Designing an antibody Fv against a protein adenylyltransferase

An arginine projects from a helix of the target, a protein adenylyltransferase, and meets both chains of the starting antibody. A second arginine lies about one turn along the helix, and nearby are a largely nonpolar strand and loops bearing glutamates.

Target sequence: MTGTPHVPVPYGEIRQICRKHHIRKLSLFGSVLREDFGPESDIDILVEFEEGHTPGFFRLFAIREELSRAFGGKEIDLLTPGDLSRYFRDDVLAAAEVCYAEG

Starting antibody: VH: EVQLVESGGGLVQPGRSLRLSCTASGFTFSKYEMDWVRQAPGKGLEWVAEILNKIHNYHTEYAESVKGRFTISRDDSKSIVYLQMNSLRTEDTALYYCTREAKLVSDDDSGYAMDVWGKGTTVTVSS VL: DIQMTQSPSSVSASVGDRVTITCRASQSIDLDLNWYQQKPGKAPKLLIYKASSLQSGVPSRFSGSGSGTDFTLTISSLQPEDFASYFCQQFDGLPYTFGGGTKVEME

Computed backbone of the complex, before any changes:
């Protein structure tokens, strides 16, 4: 079941970050959607980039920092679908809570 | 074919309320973010409010000059965006446009713009 | 807020003239600058997005250039239907702000 995020979701800031960095879809997954989310938990974020806009290391780091600021300084674990284990990928994608999708 | 048609403007006294409506047609309304932009007589264009679509939880943003007095909302089943304007002031006098935000794509780039505008509806606030 | 300063406020020109309109942002907006045309009594119409990309159906005599803080709209050979007001708009961040407009009128 897709759970309600256990943090406030800054939809406006997320949209600006996604437009700036050519992200076509951004989702929350992992413990932020579950009851075991705590004050020391990372926020797991899944991003899909527009075709032809896959970032290099430095831009990916910048995106993570911008998202951390948008979430009030919480630590961000930023992943793409390709970073997910093939064993868990389908389950993660099915349970993810979409917070941004390009229209 | 793509159209936005505003209505609900009029002459009102300061402190009163008006509700503007914008009816959309010719496109899948529920996929788009929508805005209100106003143009005071002899002045430039001023962004007023935006409302995001369902995926973005219908998040809203407001210009500081209207925050707390105006409320943007939408009804996706009717393809209508609304602007509820409370505690109107003389400086709210303007032609109010409804706009659609869109992502525009070329071969090697993309950008966002207000690609469809309505003809506007006039709000006059005077004693 | 990002302030957009547009100049000139008006220009008198003849058919066939080259017209240049400038827009300056109070801080860098990268390429997130749009241009709109508005004829009297009509809705604004998108001409250019992302500083230099022409919207579908816009004649090639319109061009945009610039990045960062300084942007230009050029009409290479003015046509009778181009007498209108022109507005720039930054789309880098909220609140989305517009330039004050430039009225292009027949001499």
């Amino acid at each position: 079941m897709t759970g309600t995020p256990h943090v406030p979701v800054p939809y406006g800031e997320i949209r600006q970050i996604c437009r700036k960095h050519h992200i076509r879809k951004l989702s929350l997954f992992g413990s932020v959607l579950r009851e075991d989310f705590g004050p020391e938990s990372d926020i797991d974020i899944l991003v899909e980039f527009e075709e032809g806009h896959t970032p290099g290391f430095f831009r990916l780091f910048a995106i993570r920092e911008e998202l951390s600021r948008a979430f009030g300084g919480k630590e961000i674990d930023l992943l793409t679908p390709g970073d997910l284990s093939r064993y868990f990928r389908d389950d993660v994608l099915a349970a993810a809570e979409v917070c941004y999708a390009e229209g | 074919e793509v159209q936005l048609v505003e209505s609900g403007g009029g002459l009102v006294q300061p402190g009163r309320s008006l509700r503007l409506s914008c009816t959309a047609s010719g496109f899948t309304f529920s996929k788009y973010e929508m805005d209100w932009v106003r143009q005071a007589p002899g002045k430039g264009l001023e962004w007023v409010a935006e409302i995001l679509n369902k995926i973005h939880n219908y998040h809203t943003e407001y210009a500081e000059s209207v925050k707390g007095r105006f409320t943007i909302s939408r009804d996706d089943s009717k393809s209508i965006v609304y602007l509820q304007m409370n505690s109107l002031r003389t400086e709210d006098t303007a032609l109010y446009y409804c706009t659609r935000e869109a992502k525009l794509v070329s071969d090697d780039d993309s950008g966002y713009a207000m690609d469809v505008w309505g003809k506007g509806t006039t709000v006059t606030v005077s004693s | 807020d990002i302030q957009m300063t547009q100049s000139p406020s008006s220009v008198s020109a003849s058919v066939g003239d080259r017209v240049t309109i400038t827009c300056r942002a109070s801080q860098s907006i990268d390429l997130d600058l749009n241009w709109y045309q508005q004829k009297p009594g009509k809705a604004p119409k998108l001409l250019i997005y992302k500083a230099s990309s022409l919207q579908s159906g816009v004649p090639s005599r319109f061009s945009g250039s610039g990045s960062g803080t300084d942007f230009t709209l050029t009409i290479s050979s003015l046509q009778p239907e181009d007498f209108a007001s022109y507005f720039c708009q930054q789309f880098d961040g909220l609140p989305y702000t517009f330039g004050g407009g430039t009225k292009v009128e027949m001499e």

Nothing here is measured: all structures and effects on binding are computational predictions. Residues are numbered sequentially along each chain, and antibody residues are marked heavy or light. Each design makes its replacements in the template, meaning the best design so far.

1. Heavy H56M + heavy Y112F + light F91N. In CDR-H2, heavy His56 rests on target Tyr100 and hydrogen-bonds to the Ala101 backbone. In CDR-H3, heavy Tyr112 lies against target Arg19 and hydrogen-bonds to Tyr100, while light Phe91 in CDR-L3 grazes Arg19. Predicted affinity rises, and this design becomes the template. Heavy Met56 contacts target Arg15 and Tyr100, heavy Phe112 contacts Arg19 and Glu102, and light Asn91 has no steady partner. Heavy Ile55 and His59 also gain packing. A closer fit may outweigh the lost hydrogen bonds and the salt bridges lost elsewhere, though no single replacement can be credited.

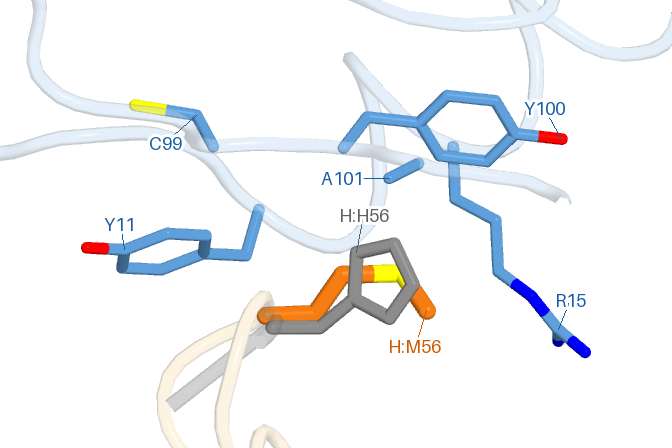
Heavy H56M, with the old side chain in gray, the new one in orange, and target Tyr11, Arg15, Tyr100 and Ala101 in blue. Throughout, dashed lines are the polar contacts of just the one model drawn; the description keeps to bonds found in a majority of the models.

2. Heavy L52W + K103R + L104Y. Heavy Leu52 in CDR-H2 leans on target Arg15. In CDR-H3, heavy Lys103 forms a salt bridge with target Glu102, and heavy Leu104 brushes the target's C-terminus. Predicted affinity falls sharply, so the template stays. No reliable binding arrangement emerges, possibly because the larger side chains crowd the interface.

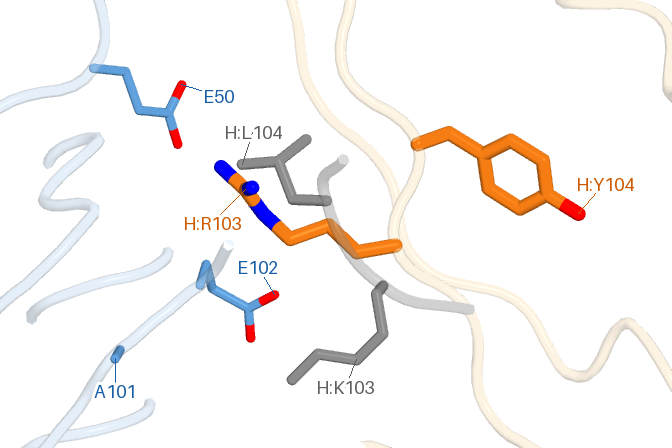
Heavy K103R + L104Y with target Glu50, Ala101 and Glu102.

3. Heavy I55R + light Y96D. Heavy Ile55 in CDR-H2 covers the target strand from Val98 to Ala101, and light Tyr96 in CDR-L3 hydrogen-bonds to target Arg15. The predicted effect is strongly negative, and the antibody cannot be placed with confidence. Arginine may suit the nonpolar strand poorly, while aspartate, despite its complementary charge, may be too short to stand in for tyrosine.

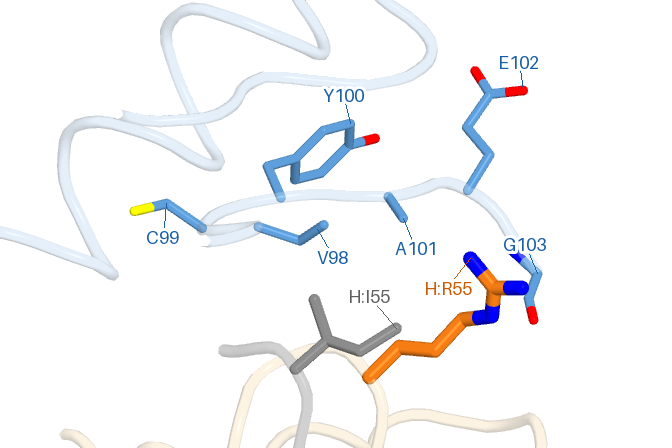
Heavy I55R beside target Val98 through Gly103.

4. Heavy E101L + F112Y. Heavy Glu101 in CDR-H3 forms salt bridges with target Arg15 and Arg19, and heavy Phe112 touches target Arg19 and Glu102. Predicted affinity falls, and neither replacement is kept. The antibody shifts, with heavy Leu101 only skimming Arg19 and heavy Tyr112 still against it. Salt bridges form elsewhere, but probably do not make up for removing an acid that serves both arginines.

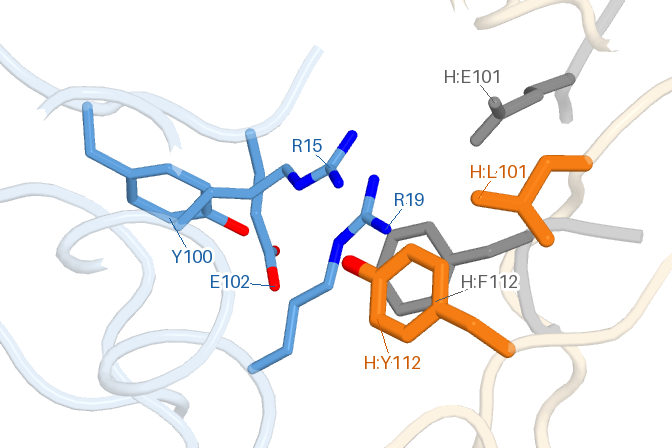
Heavy E101L + F112Y with target Arg15, Arg19, Tyr100 and Glu102.

5. Heavy N57L + light L94E. Heavy Asn57 in CDR-H2 sits against target Tyr11, and light Leu94 in CDR-L3 makes glancing contact with target Gln16. The result is a large fall in predicted affinity. The modelled complex is too uncertain to show why, but adding an acid near this basic helix is evidently no guarantee of improvement.

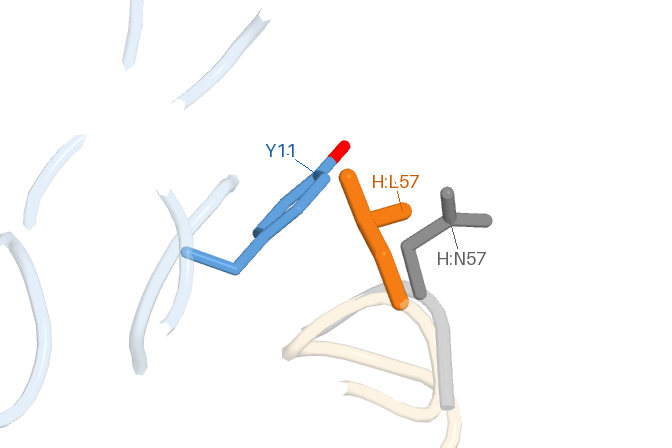
Heavy N57L beside target Tyr11.

6. Heavy E50Q + L52I. Both CDR-H2 residues meet target Arg15, the glutamate through a salt bridge and the leucine through packing. Predicted affinity falls steeply, with no dependable pose. Glutamine keeps glutamate's size but loses its charge, and isoleucine moves a branch closer to the backbone. Either could disturb the fit around Arg15, however conservative it looks.

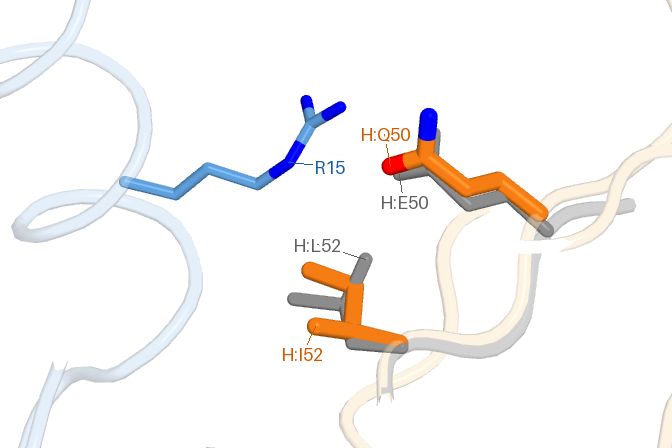
Heavy E50Q + L52I around target Arg15.

7. Heavy M56W + H59L + V105H. Heavy Met56 touches target Arg15 and Tyr100, heavy His59 in the same loop touches target Tyr11 and Gly12, and heavy Val105 in CDR-H3 just reaches target Gly103. The predicted effect is large and negative. The new contacts cannot be established, though a rigid tryptophan may not fit where flexible methionine lies between helix and strand.

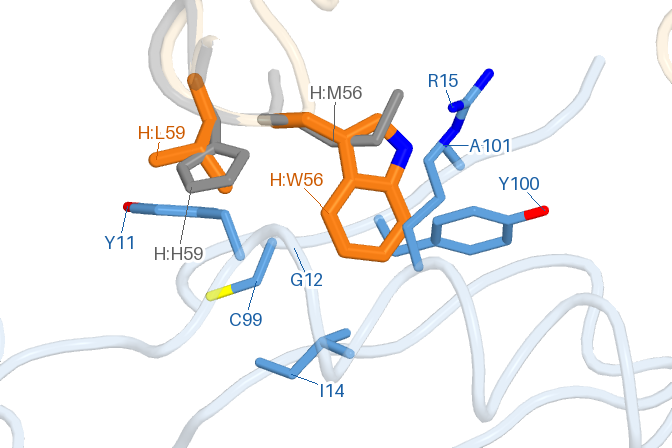
Heavy M56W + H59L with target Tyr11, Gly12, Arg15 and Tyr100.

8. Heavy E33V + E50D + E101D. In the template, each of these glutamates pairs with target Arg15. Heavy Glu101 also pairs with target Arg19, and heavy Glu33 in CDR-H1 lies near the like-charged target Glu102. Predicted affinity falls far, and no convincing complex forms. Aspartate is one carbon shorter than glutamate, so removing one acid and shortening the others plausibly leaves the arginines poorly paired.

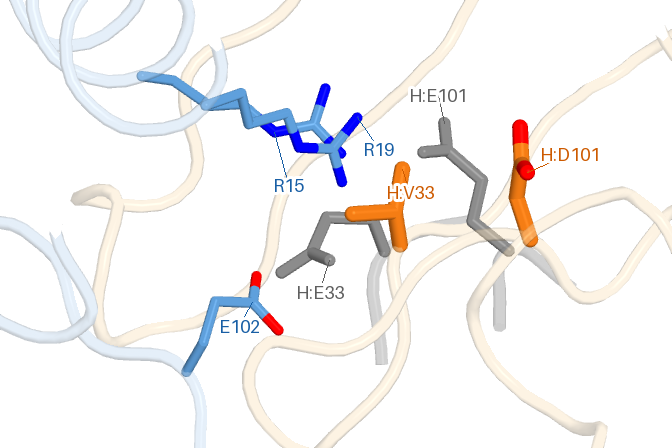
Heavy E33V + E101D with target Arg15, Arg19 and Glu102.

9. Heavy I55G + K103R. Heavy Ile55 lies along the target strand, and heavy Lys103 pairs with target Glu102. The predicted effect is negative, leaving design 1 as the template. Heavy Arg103 bridges to target Glu50 as well as Glu102, but heavy Gly55 hardly meets the strand. The loss of nonpolar contact, perhaps with a looser loop, seems to cost more than the added salt bridges return.

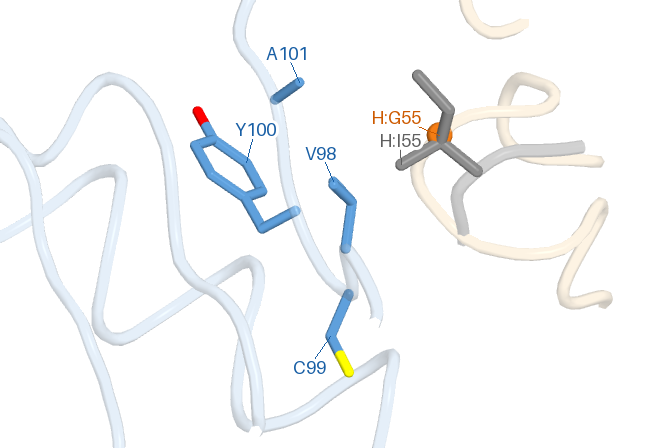
Heavy I55G beside target Val98, Cys99, Tyr100 and Ala101.

10. Heavy A102G + S110D. Neither original CDR-H3 residue touches the target consistently. Predicted affinity rises, and both replacements enter the template. Heavy Gly102 still has no steady partner, and heavy Asp110 lies near the like-charged target Glu50, so their own contacts do not explain the gain. Elsewhere, heavy Glu33 pairs with target Arg19, heavy Lys103 pairs with target Glu50, and heavy Met56 reaches target Tyr11. The benefit may be indirect, arising from how the loop settles.

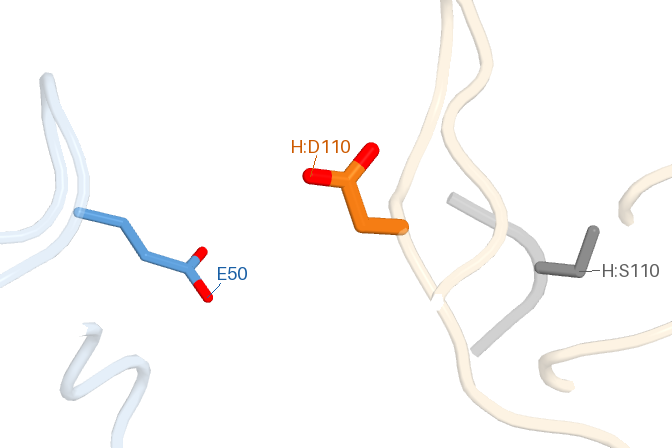
Heavy S110D near target Glu50.

11. Heavy Y32S + light L94F. Heavy Tyr32 in CDR-H1 has no lasting target contact, and light Leu94 now grazes target Arg15. The predicted effect is positive, making this the template. Heavy Ser32 also stays out of steady contact, whereas light Phe94 lies against Arg15. Aromatic rings pair well with arginine's flat, charged end, which is a plausible explanation, although the two replacements are not tested apart.

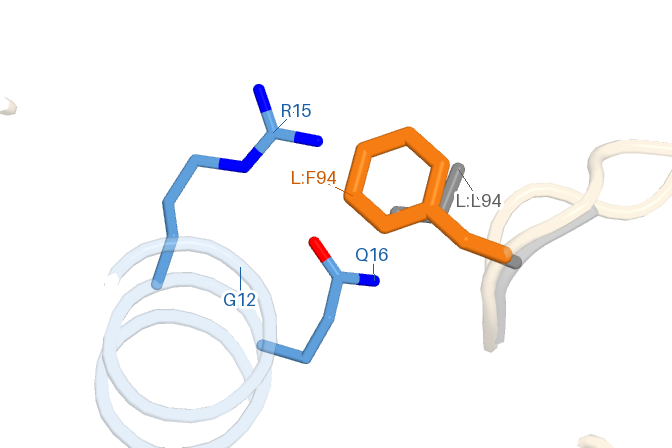
Light L94F with target Gly12, Arg15 and Gln16.

12. Heavy I55V + M56Q + F112Y. On the target, the isoleucine contacts Val98, Tyr100 and Ala101, the methionine contacts Tyr11, Arg15 and Tyr100, and the phenylalanine contacts Arg19. Predicted affinity falls, and the template is unchanged. Heavy Val55 stays on the strand and heavy Tyr112 adds a hydrogen bond to target Glu102, but heavy Gln56 keeps only target Tyr100. Losing methionine's contact with the helix may outweigh the new bond.

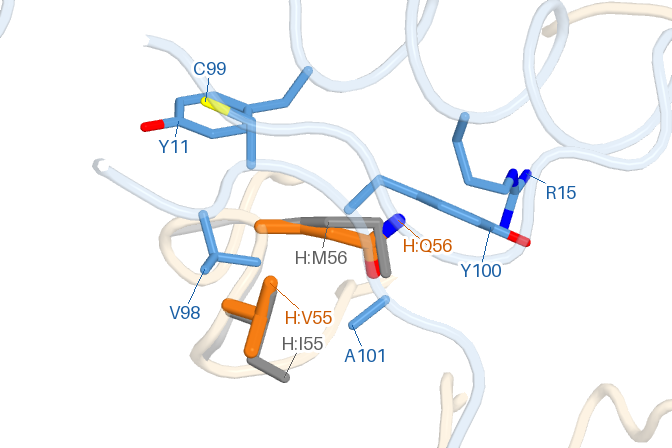
Heavy I55V + M56Q with target Tyr11, Arg15 and Val98 through Ala101.

13. Heavy I55R + heavy N57S + light D92N. Heavy Ile55 rests on the strand, heavy Asn57 rests on target Tyr11, and light Asp92 in CDR-L3 makes a backbone hydrogen bond to target Gln16. Predicted affinity falls sharply. Light Asn92 retains that bond, and heavy Ser57 adds one to Tyr11. Heavy Arg55, however, keeps only Ala101 of the target strand and approaches target Lys25, suggesting both lost packing and charge repulsion.

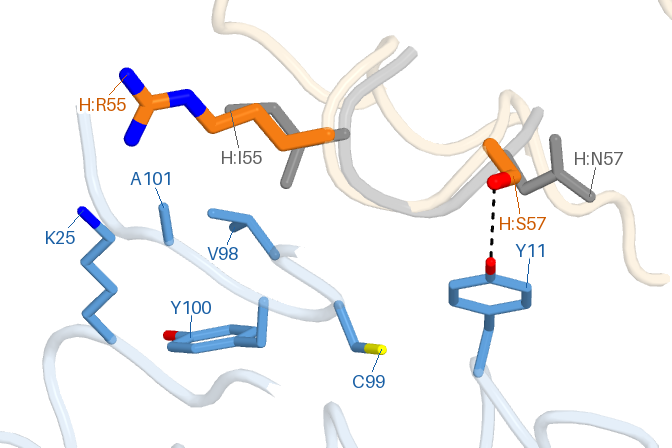
Heavy I55R + N57S with target Tyr11, Lys25 and Val98 through Ala101.

14. Heavy I55Y + heavy E101D + light D30Y. Heavy Ile55 covers the strand, heavy Glu101 pairs with both target arginines, and light Asp30 in CDR-L1 brushes target Lys20. A strongly negative predicted effect follows, with no trustworthy placement of the antibody. Tyrosine may be too bulky against the strand, or aspartate too short for the arginines, as suspected in design 8.

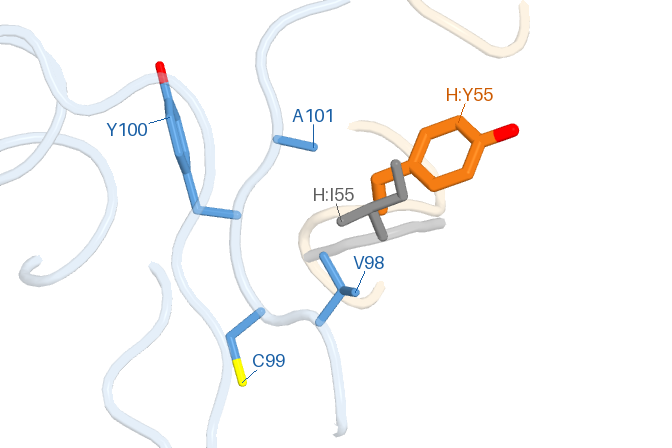
Heavy I55Y beside target Val98 through Ala101.

15. Light N91Q + F94Q. In this template, light Asn91 makes a backbone hydrogen bond to target Gln16, and light Phe94 lies on target Arg15. Predicted affinity falls, so both are retained. The glutamines make only faint contact with the helix. Losing the bond and the aromatic packing is the likely cost, consistent with the reading of design 11.

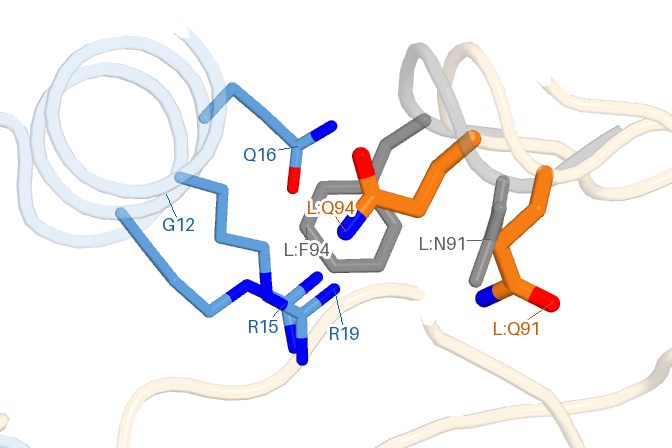
Light N91Q + F94Q with target Gly12, Arg15, Gln16 and Arg19.

16. Heavy N57S + E101I. Heavy Asn57 touches target Tyr11, and heavy Glu101 bridges to target Arg15 and Arg19. The predicted effect is strongly negative. Heavy Ser57 still meets Tyr11, but heavy Ile101 only grazes Arg19, and light Tyr96 loses its hydrogen bond to that arginine. As in design 4, the missing acid is a likely cause, though the serine may contribute.

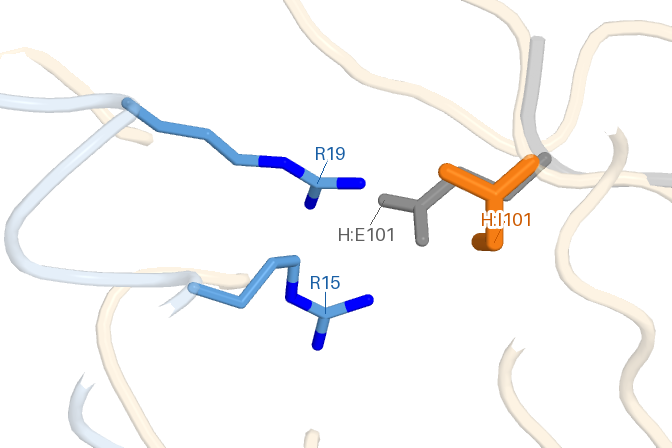
Heavy E101I with target Arg15 and Arg19.

17. Heavy N57R + H59R. Both original CDR-H2 side chains lie against target Tyr11. Predicted affinity falls by a wide margin, and the binding geometry is unresolved. Two long, positive side chains may fit poorly around the tyrosine, particularly beside an already basic helix.

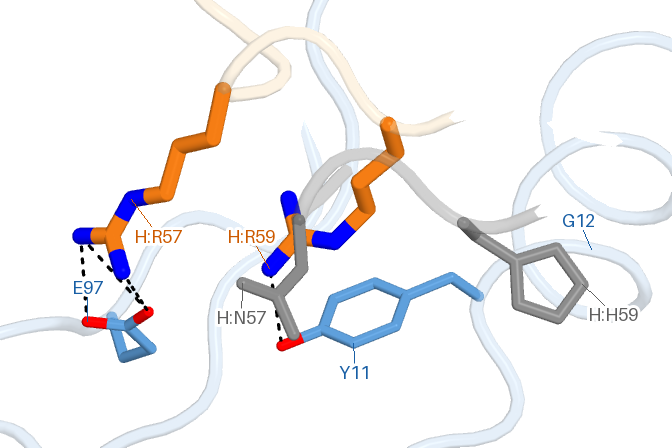
Heavy N57R + H59R with target Tyr11, Gly12 and Glu97.

18. Heavy E101R + light G93T. Heavy Glu101 pairs with target Arg15 and Arg19, while light Gly93 in CDR-L3 skims target Gln16. There is a large fall in predicted affinity, and the template stands. No credible pose is available to inspect, but reversing the charge probably turns attraction to the arginines into repulsion.

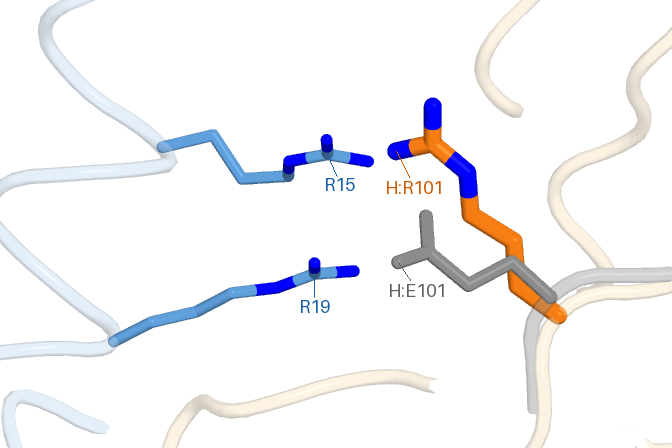
Heavy E101R with target Arg15 and Arg19.

The best overall is design 11, which carries heavy Y32S + H56M + A102G + S110D + Y112F and light F91N + L94F. Its predicted affinity is far above that of the starting antibody, and its interface is modelled with confidence.

Final antibody: VH: EVQLVESGGGLVQPGRSLRLSCTASGFTFSKSEMDWVRQAPGKGLEWVAEILNKIMNYHTEYAESVKGRFTISRDDSKSIVYLQMNSLRTEDTALYYCTREGKLVSDDDDGFAMDVWGKGTTVTVSS VL: DIQMTQSPSSVSASVGDRVTITCRASQSIDLDLNWYQQKPGKAPKLLIYKASSLQSGVPSRFSGSGSGTDFTLTISSLQPEDFASYFCQQNDGFPYTFGGGTKVEME

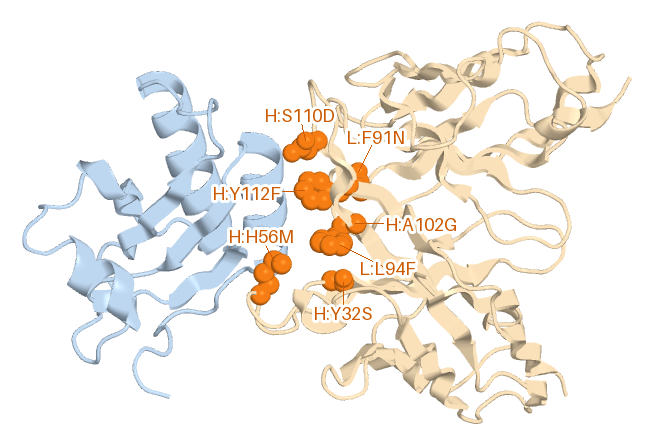
The whole final complex, with the target in pale blue, the antibody in pale orange, and side chains that differ from the start as orange spheres.

Because the replacements come in groups, lessons about single positions remain inferences. The predictions chiefly favor surrounding target Arg15 and Arg19 with acids and packing surfaces. Glutamates at heavy 33, 50 and 101 supply charge and reach. Heavy Leu52 and light Phe94 lie against Arg15, heavy Phe112 lies against Arg19, and light Tyr96 hydrogen-bonds to both. Light Asn91 and Asp92 add backbone hydrogen bonds to target Gln16.

Beside the arginines, the predictions favor medium-sized nonpolar side chains: isoleucine at heavy 55 for the strand, and methionine at heavy 56 to span strand and helix. They also favor keeping heavy Asn57 and His59 against target Tyr11, and a positive side chain at heavy 103 for target Glu50 and Glu102. They disfavor designs that neutralize, shorten or reverse the arginine-facing acids, remove the side chain at heavy 55, or put arginines or large aromatics into CDR-H2. An added hydrogen bond or salt bridge is not expected to compensate reliably for lost packing at this site.